# Designing a nanobody against the ribonuclease VapC

The target is VapC from Nitrospira sp., a ribonuclease of a family known from bacterial toxin–antitoxin systems. The binding site is mostly helical, with nonpolar side chains lying among charged ones.

Target sequence: MTCVVDASVAVKWFVEERGSAAARMVLSRGDTLLAPDLILIETSNTAWNKVRRKEMTQEQGEAMVRALPLYFDRLVHSGALVVRAYALANHLNHPVYDCLYLALAELEDVDLITDDERLVKAVSHTDYRQRVHSMGRGRR

Starting nanobody: QVQLVESGGGLVQPRGSLRLSCAASGFTLRIFIMSWYRQAPGKEREMVSTIIILDGWTNYSDSVKGRFTISRDNAKNTVYLHMNSLKPEDTAVYYCNALGLFSKPWGQGTQVTVSS

Modelled complex:
């Protein structure tokens, strides 16, 4: 199977916090993993913040930033997604950054796995509800 | 399941050398980072060194830079920690861990003791 994973899930592969066990289950399924290349920027900023908060060492943060691309079978150029993501953001009244992931999932006709409850809520009364899943619930 | 087994510890005199091994077995498809940690009695576990398996990028804590070298043998799914110029403060149980997938539970580790 193929799915899109966002930064809220991928960061939890590298830390022990709430939801990390469920995030690791996403990896253990052996699915083909996709993301927009925006994920590299988002996770790098998250690593930087976690180092500042002493939730990881500088060495762990650098290792995370370098290793993250290796977990994805394909990183898709965000520029190729941005026009559709903008349309989705207007439709859903939700930030473009998150809608890039939804645009990729739509383009590839696959599910999006997220730990962002706001994104799940944003799609809950739309046709996209079936496409967006919390990481703890598994797939349909 | 992935299992990581540490070995190569022992008793060594100051300024001596040891080589630790971390052998990975089981399902290893998604192991991209391996790290060595150590824990001395009464202290918190601390990172010692990290290697990115595929491209060989390495990193070291300040306390071991220039004395320890991390390396890999991808054919054997094994990572090594070459420890030189050992000091009594290097005495600890040493653990290996894969960041992301296998950050716990910790294994038994391998004891390194640097005596006077």
């Amino acid at each position: 199977m193929t799915c899109v994973v966002d930064a809220s899930v991928a960061v939890k592969w590298f830390v022990e916090e709430r939801g990390s066990a469920a995030a690791r289950m996403v990896l253990s399924r052996g699915d083909t993993l996709l993301a927009p290349d925006l994920i590299l920027i988002e996770t790098s900023n998250t690593a930087w913040n976690k180092v500042r908060r002493k939730e990881m060492t500088q060495e762990q943060g650098e290792a995370m930033v370098r290793a993250l691309p290796l977990y994805f079978d394909r990183l898709v150029h965000s520029g190729a997604l941005v026009v559709r993501a903008y349309a989705l953001a207007n439709h859903l009244n939700h930030p473009v950054y998150d809608c890039l992931y939804l645009a990729l999932a739509e383009l590839e006709d696959v599910d999006l796995i997220t730990d962002d409850e706001r994104l799940v809520k944003a799609v809950s009364h739309t046709d996209y509800r079936q496409r967006v899943h919390s990481m703890g619930r598994g797939r349909r | 399941q992935v299992q990581l087994v540490e070995s190569g510890g022992g008793l060594v005199q100051p300024r001596g050398s040891l080589r630790l091994s971390c052998a990975a077995s089981g399902f290893t498809l998604r192991i991209f980072i391996m790290s060595w940690y150590r824990q001395a009695p009464g202290k918190e576990r601390e990172m010692v060194s990290t290697i990115i398996i595929l491209d060989g990028w390495t990193n070291y804590s300040d306390s071991v830079k220039g004395r320890f070298t991390i390396s890999r043998d991808n054919a054997k799914n094994t990572v090594y920690l070459h420890m030189n110029s050992l000091k009594p403060e290097d005495t600890a149980v040493y653990y290996c861990n894969a960041l992301g997938l296998f950050s716990k539970p910790w294994g038994q580790g391998t004891q390194v003791t640097v005596s006077s």

Numbering runs sequentially along each chain, without an antibody scheme. All structures and outcomes here come from computation, not experiment. Each candidate carries swaps in the nanobody and is compared with the parent, the best design so far.

## Candidate 1: L101D

Binder L101, in CDR3, rests against target L27. With aspartate here, computed binding goes down, and no reliable pose emerges. A short, charged side chain is probably a poor partner for leucine.

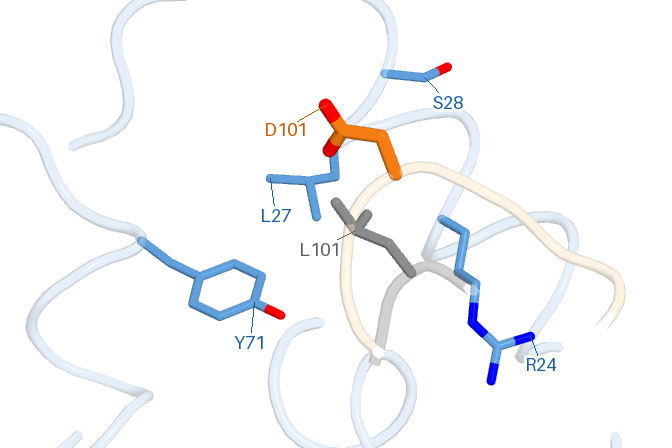
L101D near target R24, L27, S28 and Y71, with the old side chain gray, the new one orange and target residues blue. Each close-up shows one of several predicted models, with close polar atoms joined by dashes; the text follows the consensus of the predictions, so the two can differ.

## Candidate 2: I31L, F32A, W57D

In the binder's CDR1, I31 has no lasting contact, while F32 meets target L70 and Y71. Binder W57, in CDR2, covers target E62, A63 and R66. Together the swaps are expected to reduce affinity, and the pose becomes uncertain. Losing two aromatic surfaces is a plausible cause.

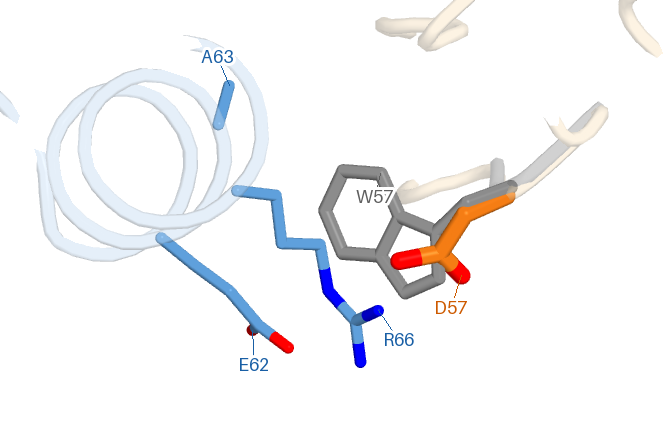
W57D, overlaid on the parent's pose, beside target E62, A63 and R66.

## Candidate 3: N59K, G100E, K104N

Binder N59, in CDR2, lies against target E59. In CDR3, G100 grazes target W13 and F14, and K104 grazes target E16. This candidate is expected to be a weaker binder and has no convincing placement. Glutamate may fit badly where glycine approaches the aromatic rings, but no swap can be singled out.

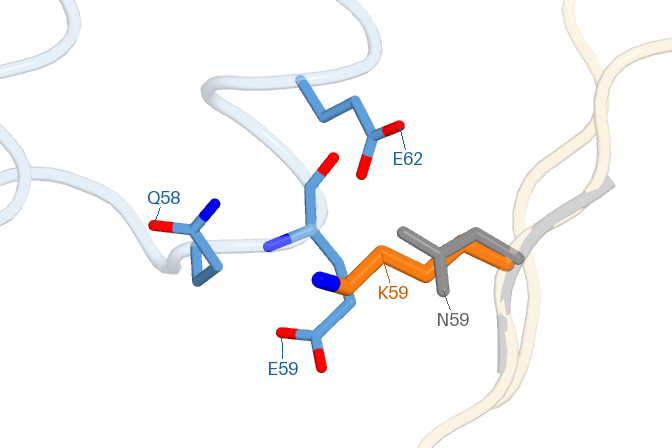
N59K, overlaid on the parent's pose, near target Q58, E59 and E62.

## Candidate 4: I31L, I53G, F102E

Binder I31, I53 and F102, one in each CDR, all lack steady contact with the target. Computed binding rises sharply, and this candidate becomes the parent.

The pose shifts. Binder L31 and E102 form backbone hydrogen bonds to target Y71 and E16, respectively, while G53 makes no regular contact. Elsewhere, binder F32 gains contact with target R24, framework M47 with target T57, and L54 with target Y71. The benefit may come from reseating the loops, though the credit cannot be divided among the swaps.

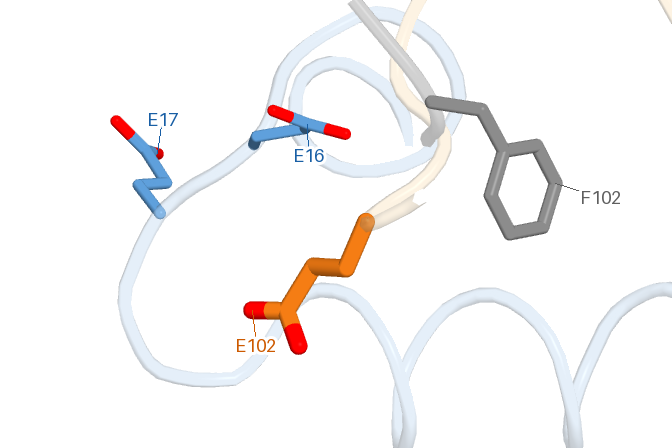
F102E near target E16 and E17, with the old binder overlaid on the new pose.

## Candidate 5: F32H, I52S, L99P

Binder F32 now leans on target R24. I52, in CDR2, sits against target A63, R66 and A67, and L99, in CDR3, against target F14, M56 and Q60. The swaps are expected to reduce affinity greatly, leaving no dependable pose. Serine gives up nonpolar surface and proline restricts the backbone, so several causes are possible.

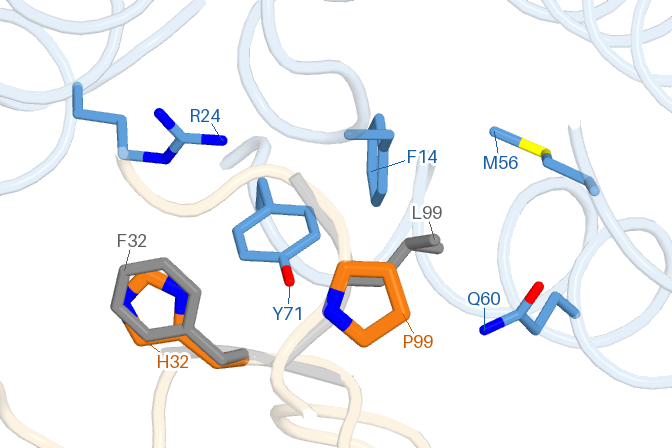
L99P and F32H, overlaid on the parent's pose, with target F14, R24, M56, Q60 and Y71.

## Candidate 6: K104E

Binder K104 has no persistent target contact in the parent. Reversing its charge is expected to enhance affinity, and the swap is carried forward into a new parent. E104 also stays clear of the target, so direct contacts do not explain the gain.

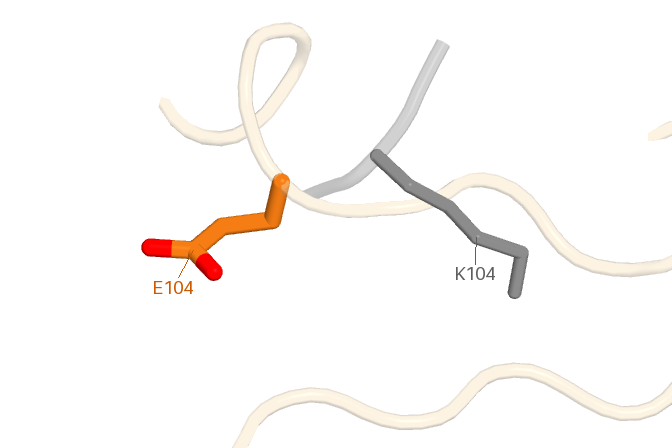
K104E, with no target residue close enough to be drawn.

## Candidate 7: L31T, T50H, L54F

Binder L31 touches target S28 and keeps its backbone bond to Y71. In CDR2, T50 meets target E59, and L54 meets target L70 and Y71. Computed binding falls steeply, with no trustworthy pose. The two new rings may crowd the interface, or threonine may replace leucine poorly.

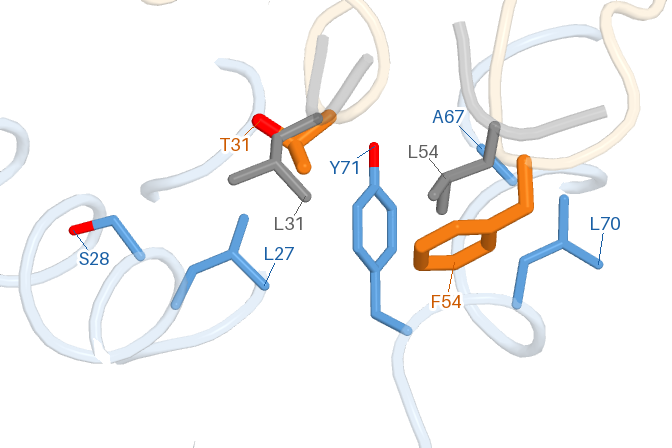
L54F and L31T, overlaid on the parent's pose, among target L27, S28, A67, L70 and Y71.

## Candidate 8: N59R

Binder N59 contacts target E59 and hydrogen-bonds to target E62. With arginine, the design is expected to be a much weaker binder, and its placement is unresolved. Although positive charge seems suited to two glutamates, the position may need asparagine's compact hydrogen-bonding geometry.

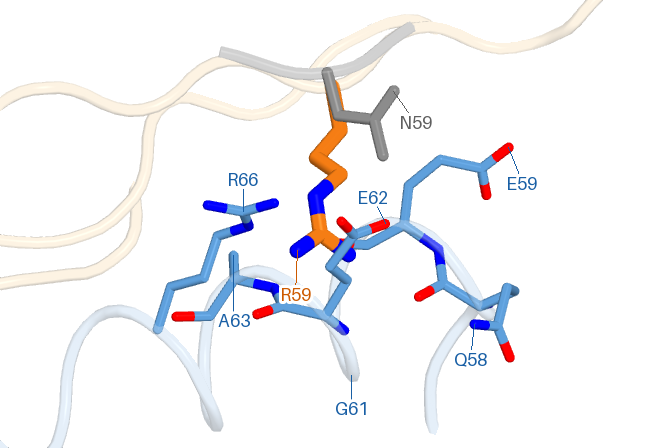
N59R, overlaid on the parent's pose, near target Q58, E59, E62, A63 and R66.

## Candidate 9: F32W

Binder F32 lies against target R24, a typical pairing of aromatic ring and arginine. Tryptophan is expected to reduce affinity substantially. W32 still meets R24, so the contacts leave the loss unexplained. The larger ring may simply fit less well.

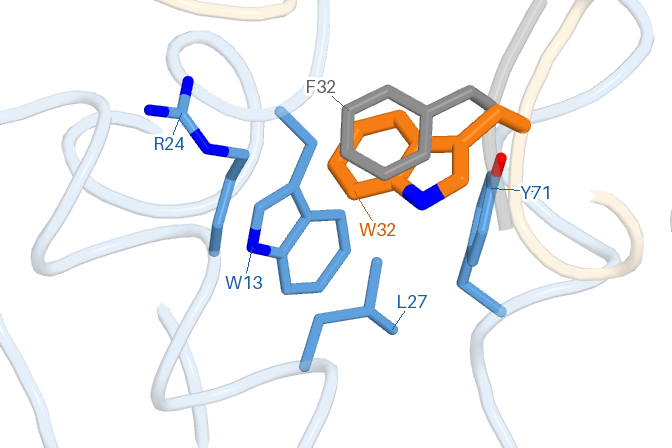
F32W with target W13, R24, L27 and Y71.

## Candidate 10: F32Y, I52F, N59V

Binder F32 touches target R24, I52 touches target A63, R66 and A67, and N59 bonds to target E62. Computed binding drops a long way, and the pose is uncertain. Valine cannot make the side-chain hydrogen bond, and the added bulk at the other two positions may also contribute.

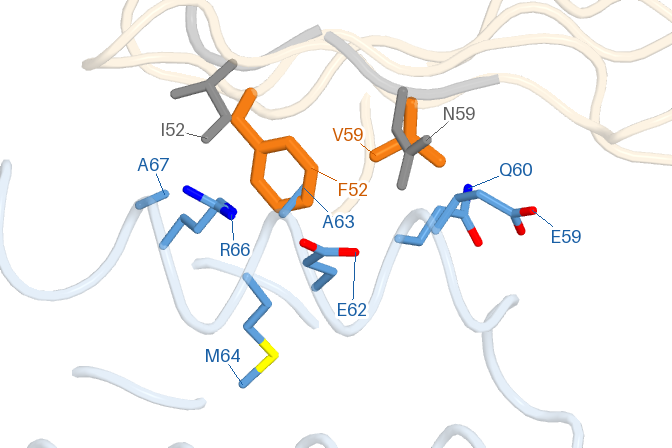
I52F and N59V, overlaid on the parent's pose, along target E59, E62, A63, R66 and A67.

## Candidate 11: F32H

Here histidine alone replaces the binder phenylalanine facing target R24. A far weaker binder is expected, with no reliable pose. A smaller, more polar ring apparently substitutes poorly, and this swap could by itself account for candidate 5.

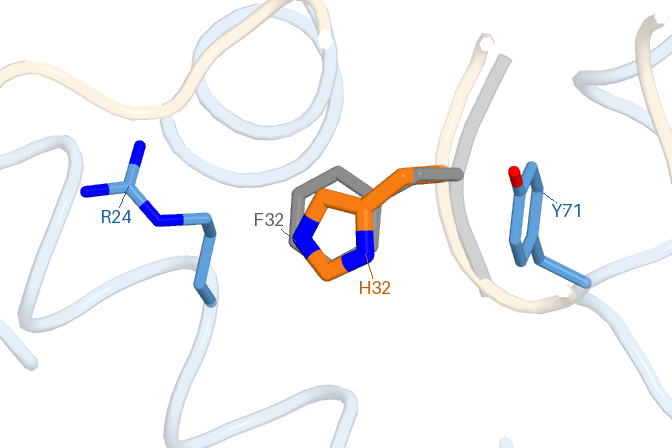
F32H, overlaid on the parent's pose, beside target R24 and Y71.

## Candidate 12: I52V, N59T, L99P

Binder I52 and N59 contact the target helix spanning E59 to A67, while L99 reaches target F14, M56 and Q60. The combination is expected to reduce affinity severely, and no clear placement emerges. Shorter side chains may loosen the fit, or proline may distort CDR3.

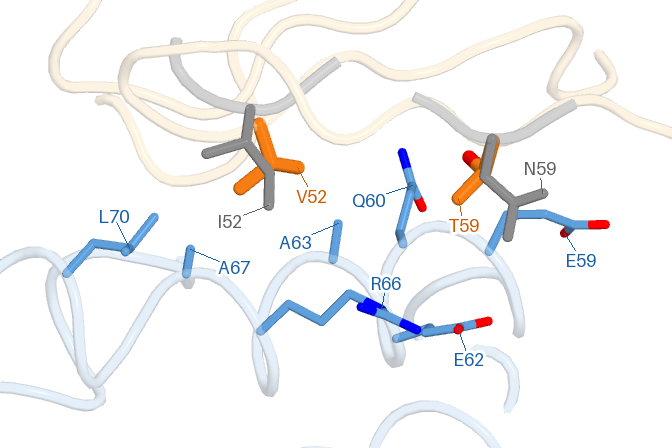
I52V and N59T, overlaid on the parent's pose, near target E59, E62, A63, R66 and A67.

## Candidate 13: F32S, L54A, S103R

Binder F32 meets target R24, L54 meets target L70 and Y71, and S103, in CDR3, meets target E16. Computed binding goes down heavily, without a credible pose. Any attraction between the new arginine and E16 probably cannot offset trimming two hydrophobic side chains.

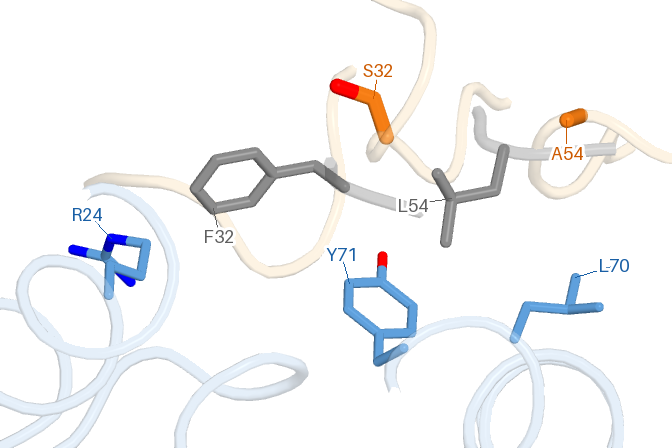
L54A and F32S with target R24, L70 and Y71.

## Candidate 14: F32N

Asparagine replaces the binder ring that rests on target R24. This is expected to give a much weaker binder, and the model settles on no firm pose. Taken with histidine and tryptophan, the result suggests that both size and nonpolar character matter here.

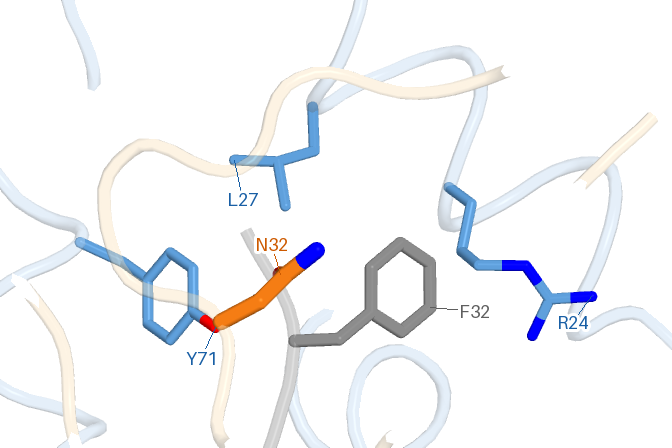
F32N near target R24, L27 and Y71.

## Candidate 15: L31Y, I52L, E102Y

Binder L31 contacts target S28 and Y71, I52 contacts target A63, R66 and A67, and E102 only brushes target E16. Computed binding declines sharply, and the pose is undetermined. The tyrosines may unsettle their loops, or leucine's different branching may spoil the fit at position 52.

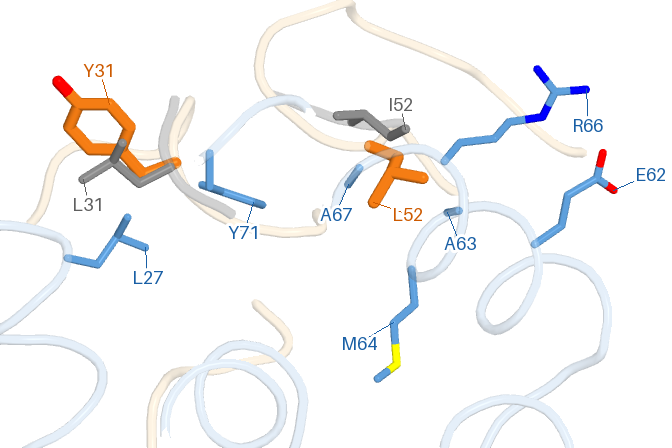
I52L and L31Y, overlaid on the parent's pose, near target L27, A63, R66, A67 and Y71.

## What this target wants

The best design is candidate 6, carrying I31L, I53G, F102E and K104E. Its interface is confidently modelled, and it is expected to bind far more strongly than the starting nanobody.

Final sequence: QVQLVESGGGLVQPRGSLRLSCAASGFTLRLFIMSWYRQAPGKEREMVSTIIGLDGWTNYSDSVKGRFTISRDNAKNTVYLHMNSLKPEDTAVYYCNALGLESEPWGQGTQVTVSS

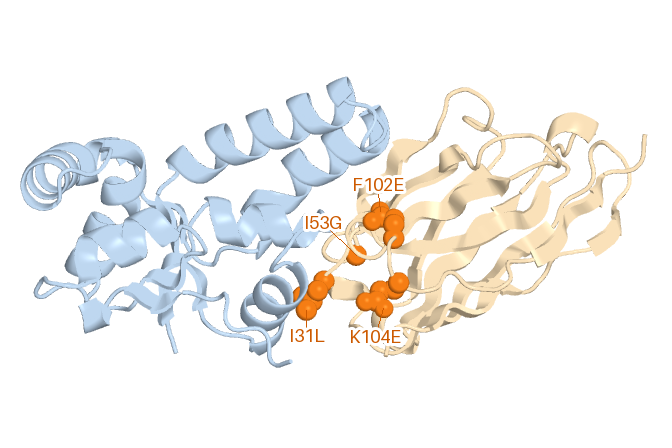
The whole final complex, with the target pale blue, the binder pale orange and side chains that differ from the start as orange spheres.

The predictions favor closely fitting hydrophobic side chains on the target's helices: binder I33 and I52 over target A63 and A67, L54 on target L70 and Y71, W57 across target E62 to R66, and L99 against target F14 and M56. These positions were changed only in groups or left untested. Single swaps give firmer support to phenylalanine at binder position 32 and leucine at 101, both finally against target R24.

Small polar groups complete the modelled interface. Binder N59 bonds to target E62, S35 and Y37 to target Q60, and the backbones of L31 and G100 to target Y71 and R24, respectively. Just outside the contact surface, glutamate is favored over lysine at binder position 104.

The predictions argue against larger or more polar replacements for binder F32, aspartate at 101, and arginine at 59, however inviting the nearby target glutamates look. In this series, the computed gains come from changing residues with no steady target contact while preserving those already in close contact.